Q: An aspartate sits among the small polar residues of a loop on this target, an IPT/TIG domain-containing protein from Roseateles. How does the nanobody meet it?

Target sequence: MPNTYYVQAQVDTPTGQIAVANYYIDKKCSQPATLPLSVALSAGACTIIQATDSTLTLVGAVFKTIGGVPVLTSNNFYPASQGSVSISMPTDDMVTKGVVLLFSDPLQVSALYPTSDPQITNET

Starting nanobody: QVQLVESGGGLVQPGGSLRLSCVASGFASLGLSINFMGWFRQAPGKEREGLSLIAVGDSGTTSYSDSVKGRFTISRDNAKNTVYLQMNSLKPEDTAVYYCVAGHDVALLDQAYWGQGTQVTVSS

Folding the sequences together gives this model.
């Protein structure tokens, strides 16, 4: 199972308020990933890379652990760098993180576009 | 040599239409890739305003500023590094110099390539 996934996103047409994202296992975005996204327990992180042909910019990710307290703090935010975000996953315990990716549109400077997914699971 | 050349500007009456074109050249011969193209404008005494962006790859996704959404349409020629801006229902407030932009990463507009601009004047 890969520890890197690729995302294509666009603003949701009916609402204009969220990003609709599709996830892939390959850089060309030709092979869809199975949701929830899975990484090996030993991987320590799940990396998500935005497709290069995009009008949106991946800014970062926020998360909560499923079954935990839903708190948004600096410990729950992973900033993106050059279209890539790495979401830490423990190596000594299996967890599921409910993740929201955040996209910006350079033409809409006051808005961020959250996704409704993905959940990320580490597995043996 | 990287070049972006705009054309199609001019004088038009309120309610009229214009179609701008921009041809990008010199990128492939320098080993440079572009992943987006788009249009900005600047009126005298105002800051440069982003209008529309289009992804250059197969997705072809577009984005628009609220000031032009529904009136302006961005498109591109799949066979060329050429982008168009169809401008309908023009208003005197649309009077500006219109600039073509092309680059690798929409997050890094300060590293993008810009044309010299074409004047659009909307007056009765």
């Amino acid at each position: 199972m890969p520890n890197t996934y690729y995302v294509q996103a666009q603003v949701d047409t009916p609402t204009g308020q969220i990003a609709v994202a599709n996830y892939y296992i390959d850089k060309k975005c030709s092979q869809p990933a199975t949701l929830p996204l899975s990484v090996a327990l030993s991987a320590g992180a799940c990396t998500i890379i935005q497709a290069t042909d995009s009008t949106l910019t991946l800014v970062g990710a926020v998360f909560k652990t499923i079954g935990g307290v839903p708190v948004l703090t600096s410990n729950n935010f992973y900033p993106a760098s050059q279209g890539s975000v790495s979401i830490s996953m423990p190596t000594d315990d299996m967890v599921t993180k409910g993740v929201v990716l955040l996209f910006s549109d350079p033409l809409q400077v006051s808005a961020l576009y959250p996704t409704s997914d993905p959940q990320i699971t580490n597995e043996t | 040599q990287v070049q972006l050349v705009e054309s199609g500007g001019g004088l038009v009456q309120p309610g009229g239409s214009l179609r701008l074109s921009c041809v990008a050249s010199g990128f492939a011969s320098l080993g440079l890739s572009i992943n987006f193209m788009g249009w900005f404008r600047q009126a005298p005494g105002k800051e440069r305003e982003g209008l529309s962006l289009i992804a250059v790859g197969d997705s072809g996704t577009t984005s628009y500023s609220d000031s032009v959404k529904g009136r302006f349409t961005i498109s591109r020629d799949n066979a060329k590094n050429t982008v168009y801006l169809q401008m309908n229902s023009l208003k005197p407030e649309d009077t500006a110099v219109y600039y073509c932009v092309a680059g690798h990463d929409v997050a890094l507009l300060d590293q993008a390539y810009w044309g010299q601009g074409t004047q659009v004047t909307v007056s009765s």

A: Its CDR2 lies against that aspartate, target D53, while CDR3 touches target T55, T57 and P106. Every structure and outcome here is a computed prediction, with nothing measured. Numbering runs sequentially along each chain, not by an antibody scheme.

Q: Would A to R at position 55 and T to R at 61, both in CDR2, compromise the binder's hold?

A: Yes, severely in the prediction, so the start remains the working design. A55 rests against target D53 and S54, and T61 against target Q10. No reliable pose emerges with the arginines, perhaps because their bulk outweighs any attraction to the aspartate.

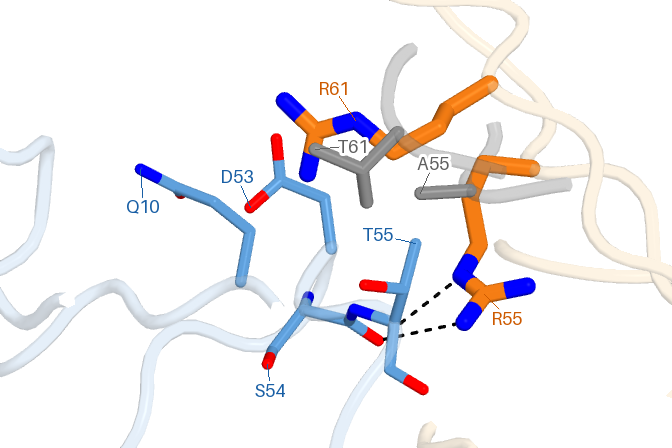
A to R at 55 and T to R at 61, old side chains gray and new orange, with target Q10, D53, S54 and T55 blue. Each close-up shows one of several predicted models, with close polar atoms joined by dashes; only those that persist from model to model count as bonds in the text.

Q: What are I to N at position 54 in CDR2 and V to N at 106 in CDR3 likely to do to binding?

A: They are expected to diminish it greatly. I54 only grazes target T55, whereas V106 nestles against target T55 and P106. The variant has no convincing placement; losing nonpolar surface at either position could be responsible.

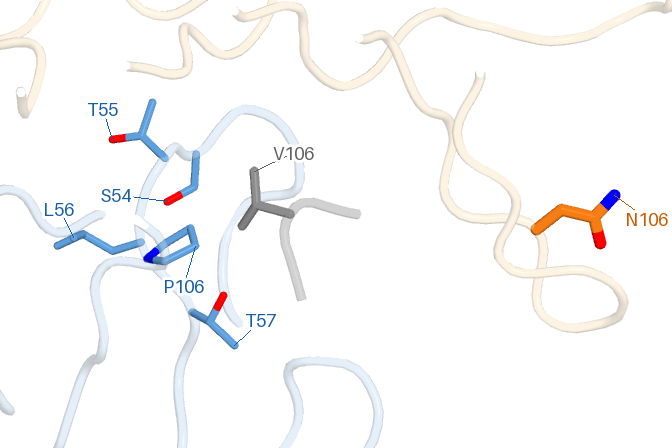
V to N at 106, overlaid on the earlier pose, with target S54 through T57 and P106.

Q: In what direction, if any, would V to T at position 56 in CDR2 move binding?

A: Upward, by prediction, making this the working design. V56 has no lasting contact, while T56 brushes target D53 and binder G57 gains a backbone hydrogen bond to it. The similarly shaped but polar threonine may settle the loop.

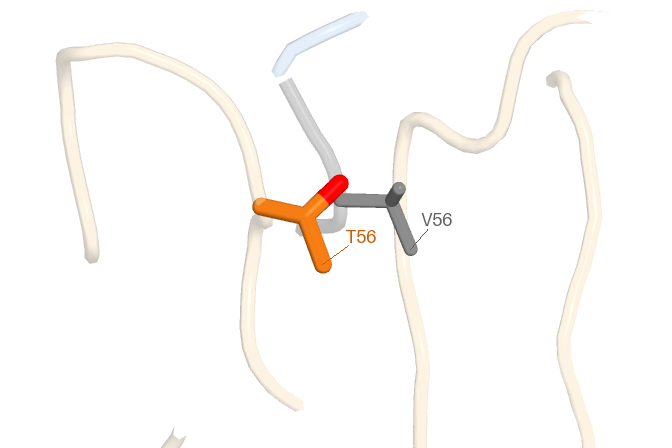
V to T at 56, with no target residue near enough to draw.

Q: Can you tell me whether A to G at position 55 with D to P at 58, in CDR2, improves or worsens binding?

A: Neither; the prediction looks neutral, and the pair is not kept. Both positions now only skim target D53, and binder S59 trades hydrogen bonding there for target Q8. Binder Y64 loses its bond to target Q108, but new packing by binder N35 and V106 may compensate.

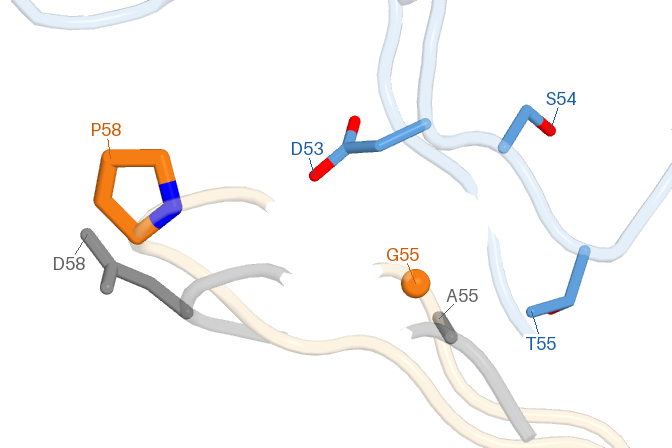
A to G at 55 and D to P at 58, with target D53, S54 and T55.

Q: Would A to Y at position 55 with V to Q at 106 loosen the hold?

A: Yes, a large loss is expected, with no dependable pose. Tyrosine may crowd target D53 and S54, or glutamine may suit valine's packing site poorly; this step cannot separate them.

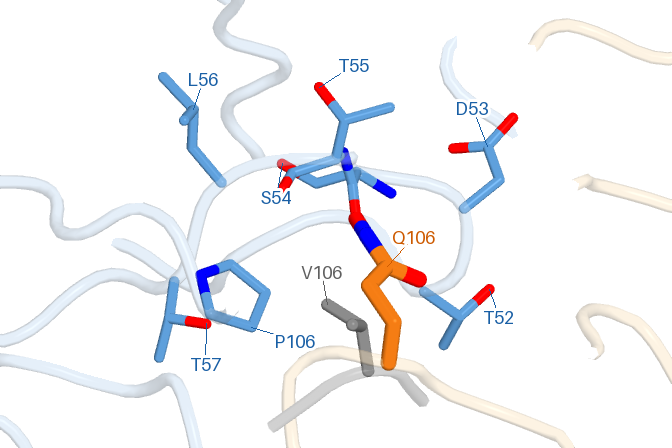
V to Q at 106, with target T52 through T57 and P106.

Q: What should N to E at position 35 in CDR1 and D to S at 105 in CDR3 do?

A: Enhance predicted binding, and both join the working design. S105 meets target T52, where binder D105 had no stable contact, and binder L108 reaches target Q82. E35 loses asparagine's hydrogen bond to target T52 and puts negative charge near target D53, so serine seems the likelier contributor, though that is not isolated.

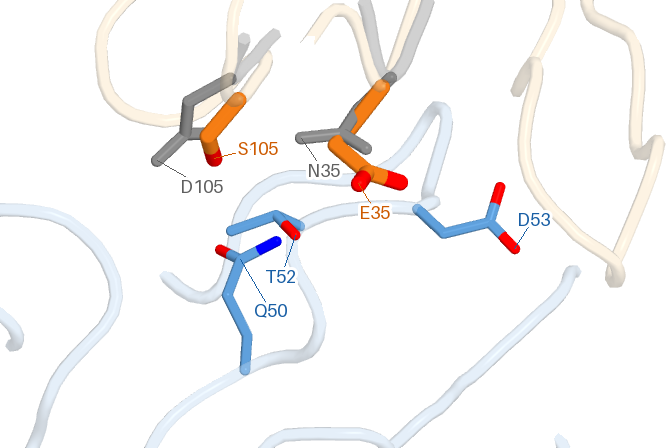
N to E at 35 and D to S at 105, with target Q50, T52 and D53.

Q: Which way would I to V at position 54 with S to D at 105 move binding?

A: Downward, in the prediction. Both positions keep their contacts, but binder V106 leaves target L56 and binder L108 leaves target Q82. The returning charge may shift CDR3, although V54 could contribute.

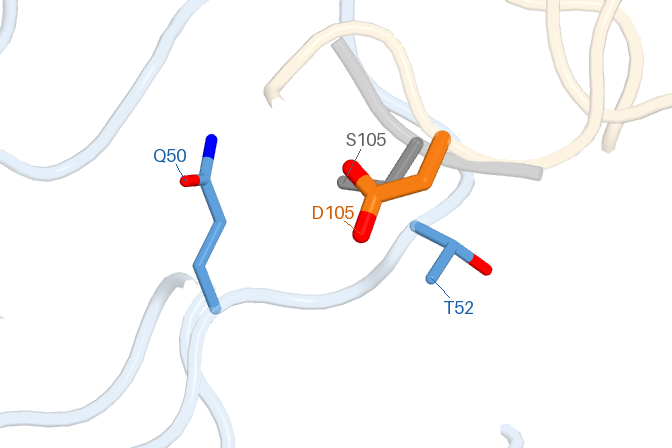
S to D at 105, with target Q50 and T52.

Q: Does S to Y at position 59 in CDR2 improve or worsen binding?

A: Neither, as modelled, so serine stays. Tyrosine gives up hydrogen bonds to target D53 and lies against target Q8 and Q10, while binder T61 loses its contact there. The exchange appears roughly even.

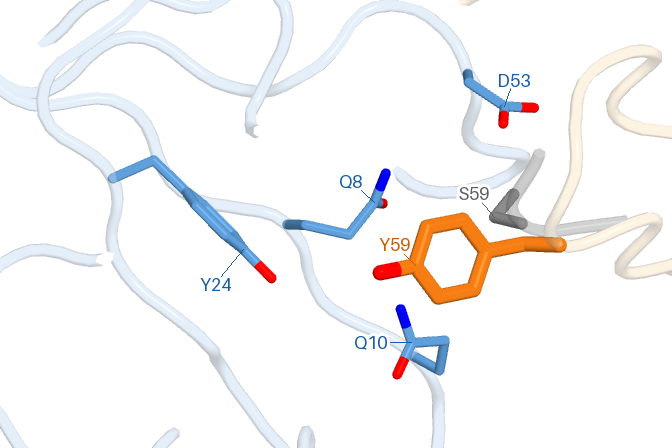
S to Y at 59, with target Q8, Q10, Y24 and D53.

Q: Would V to S at position 106 compromise the hold?

A: Yes, the computed loss is drastic. Valine sits against target T55 and L56, and serine leaves no credible pose. This lone edit suggests a small hydroxyl side chain cannot replace that nonpolar packing.

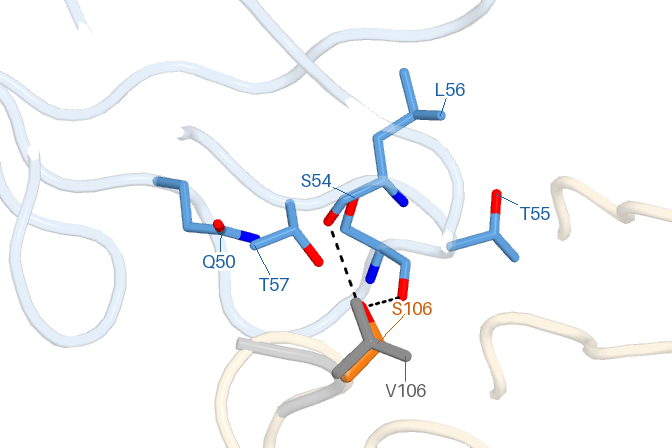
V to S at 106, with target Q50 and S54 through T57.

Q: What's T to S at position 56 likely to do to binding?

A: Little change is predicted, and threonine stays. Either residue just grazes target D53, so the methyl group seems dispensable.

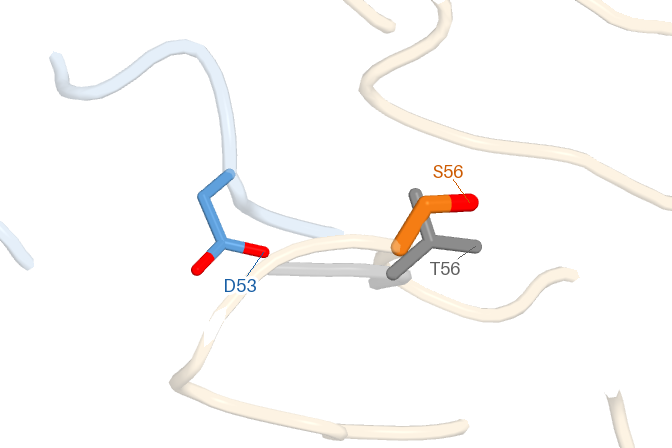
T to S at 56, with target D53.

Q: Where would G to N at position 57 and T to S at 61, in CDR2, take binding?

A: Sharply downward, by prediction, with no trustworthy pose. G57 bonds to target D53 through its backbone, possibly in a shape that favors glycine. Serine may also weaken T61's packing against target Q10.

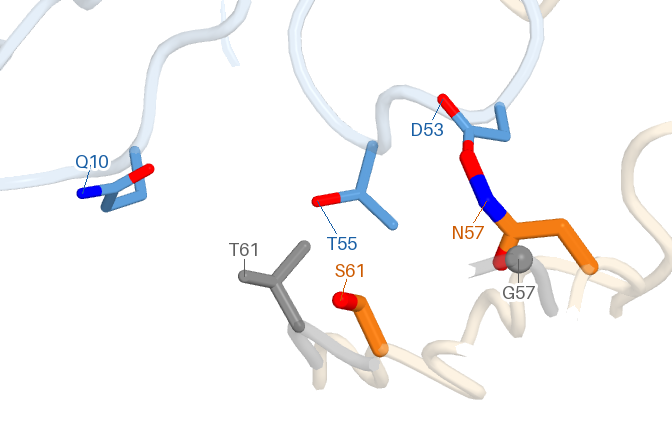
G to N at 57 and T to S at 61, with target Q10, D53 and T55.

Q: Does S to G at position 59, with H to P at 104 in CDR3, improve or worsen binding?

A: Worsens it, as computed. Binder positions 57 through 59 all lose their hydrogen bonds to target D53, and P104 scarcely reaches histidine's partner, target T52. A floppier CDR2, a constrained CDR3 or both could explain it.

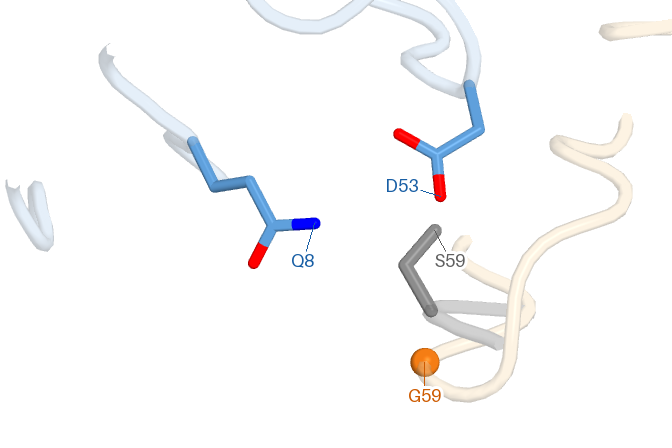
S to G at 59, with target Q8 and D53.

Q: Would V to F at position 106 compromise the hold?

A: Yes, a steep drop is predicted. Valine's fit against target T55 and L56 gives way to no reliable placement at all. Phenylalanine is also nonpolar, so its ring is probably too large for the space.

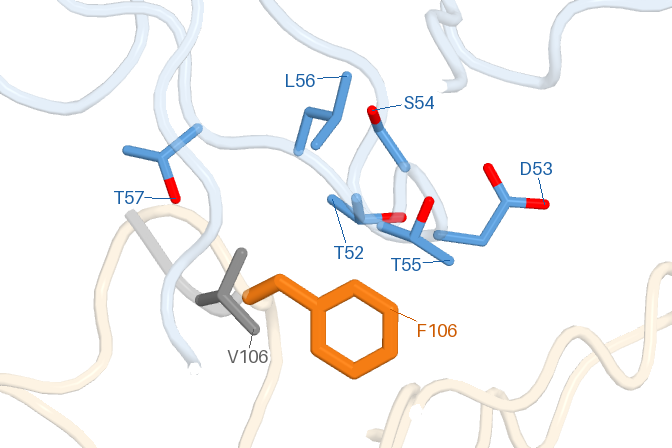
V to F at 106, with target T52 through T57.

Q: What are E to N at position 35 and T to F at 61 likely to do to binding?

A: They are predicted to enhance it, and this becomes the working design. N35 still touches target T52 without placing like charge beside target D53. F61 spans target Q8 as well as Q10, plausibly because a flat ring suits glutamine side chains. Either edit could supply the gain.

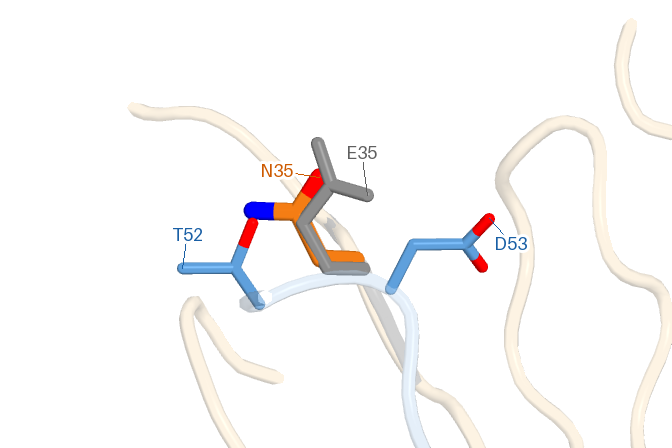
E to N at 35, with target T52 and D53.

Q: In what direction, if any, would S to I at position 105 move binding?

A: Downward, as modelled. Isoleucine keeps serine's contact with target T52, adds target T55, L56 and P106, and forms a backbone hydrogen bond to target T57. However, binder L53 leaves target T55, binder A55 leaves target D53, and binder D66 loses its bond to target Q108. The extra bulk may tilt the nanobody away from those contacts.

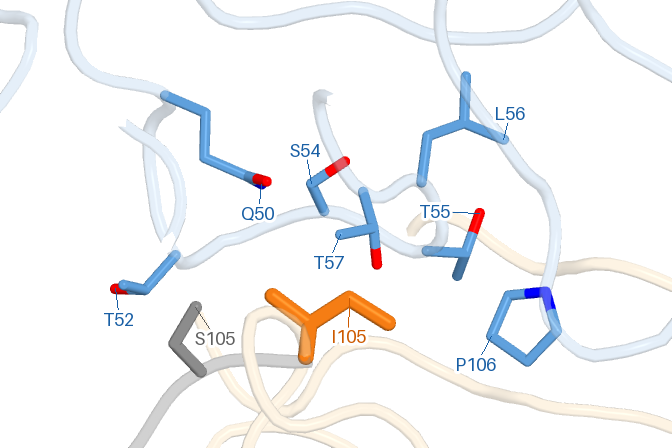
S to I at 105, with target Q50, T52, S54 through T57 and P106.

Q: Does L to Y at position 53 with S to R at 59, in CDR2, improve or worsen binding?

A: Worsens it greatly, by prediction. Tyrosine keeps leucine's contacts with target P106 and L107 but loses target T55. Arginine only skims the surface, and binder positions 57 through 59 stop bonding to target D53. Either larger side chain could be pushing CDR2 out of place.

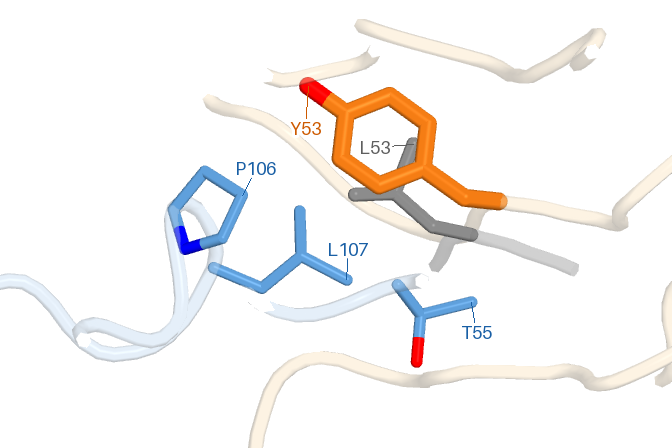
L to Y at 53, with target T55, P106 and L107.

Q: Which design comes out best overall?

A: The one carrying V to T at position 56, T to F at 61 and D to S at 105, with asparagine back at 35. It is predicted to bind far better than the start, through a confidently modelled interface.

Its sequence: QVQLVESGGGLVQPGGSLRLSCVASGFASLGLSINFMGWFRQAPGKEREGLSLIATGDSGFTSYSDSVKGRFTISRDNAKNTVYLQMNSLKPEDTAVYYCVAGHSVALLDQAYWGQGTQVTVSS

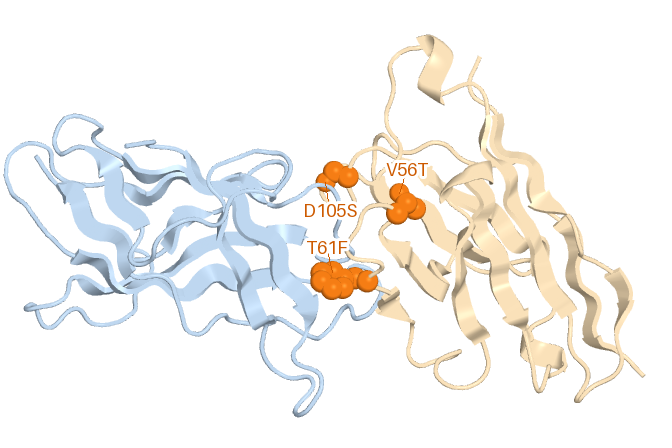
The whole final complex, target pale blue and binder pale orange, with side chains that differ from the start as orange spheres.

Q: What does this target want from a binder?

A: The predictions favor a CDR2 that cups target D53 with backbone hydrogen bonds from binder G57, D58 and S59, alongside a small residue at 55 and threonine or serine at 56. They favor compact nonpolar packing against target T55 and P106, from binder L53 and especially V106, where both serine and phenylalanine fare badly.

Paired edits suggest an aromatic ring at binder 61 across target Q8 and Q10, and uncharged polar residues at binder 35 and 105 beside target T52. Binder framework residues S63, Y64 and D66 add hydrogen bonds around target D105 and Q108. Isoleucine at binder 105 is disfavored despite its extra contacts, as, less certainly, are bulk at binder 55, replacing binder G57, and added negative charge near target D53.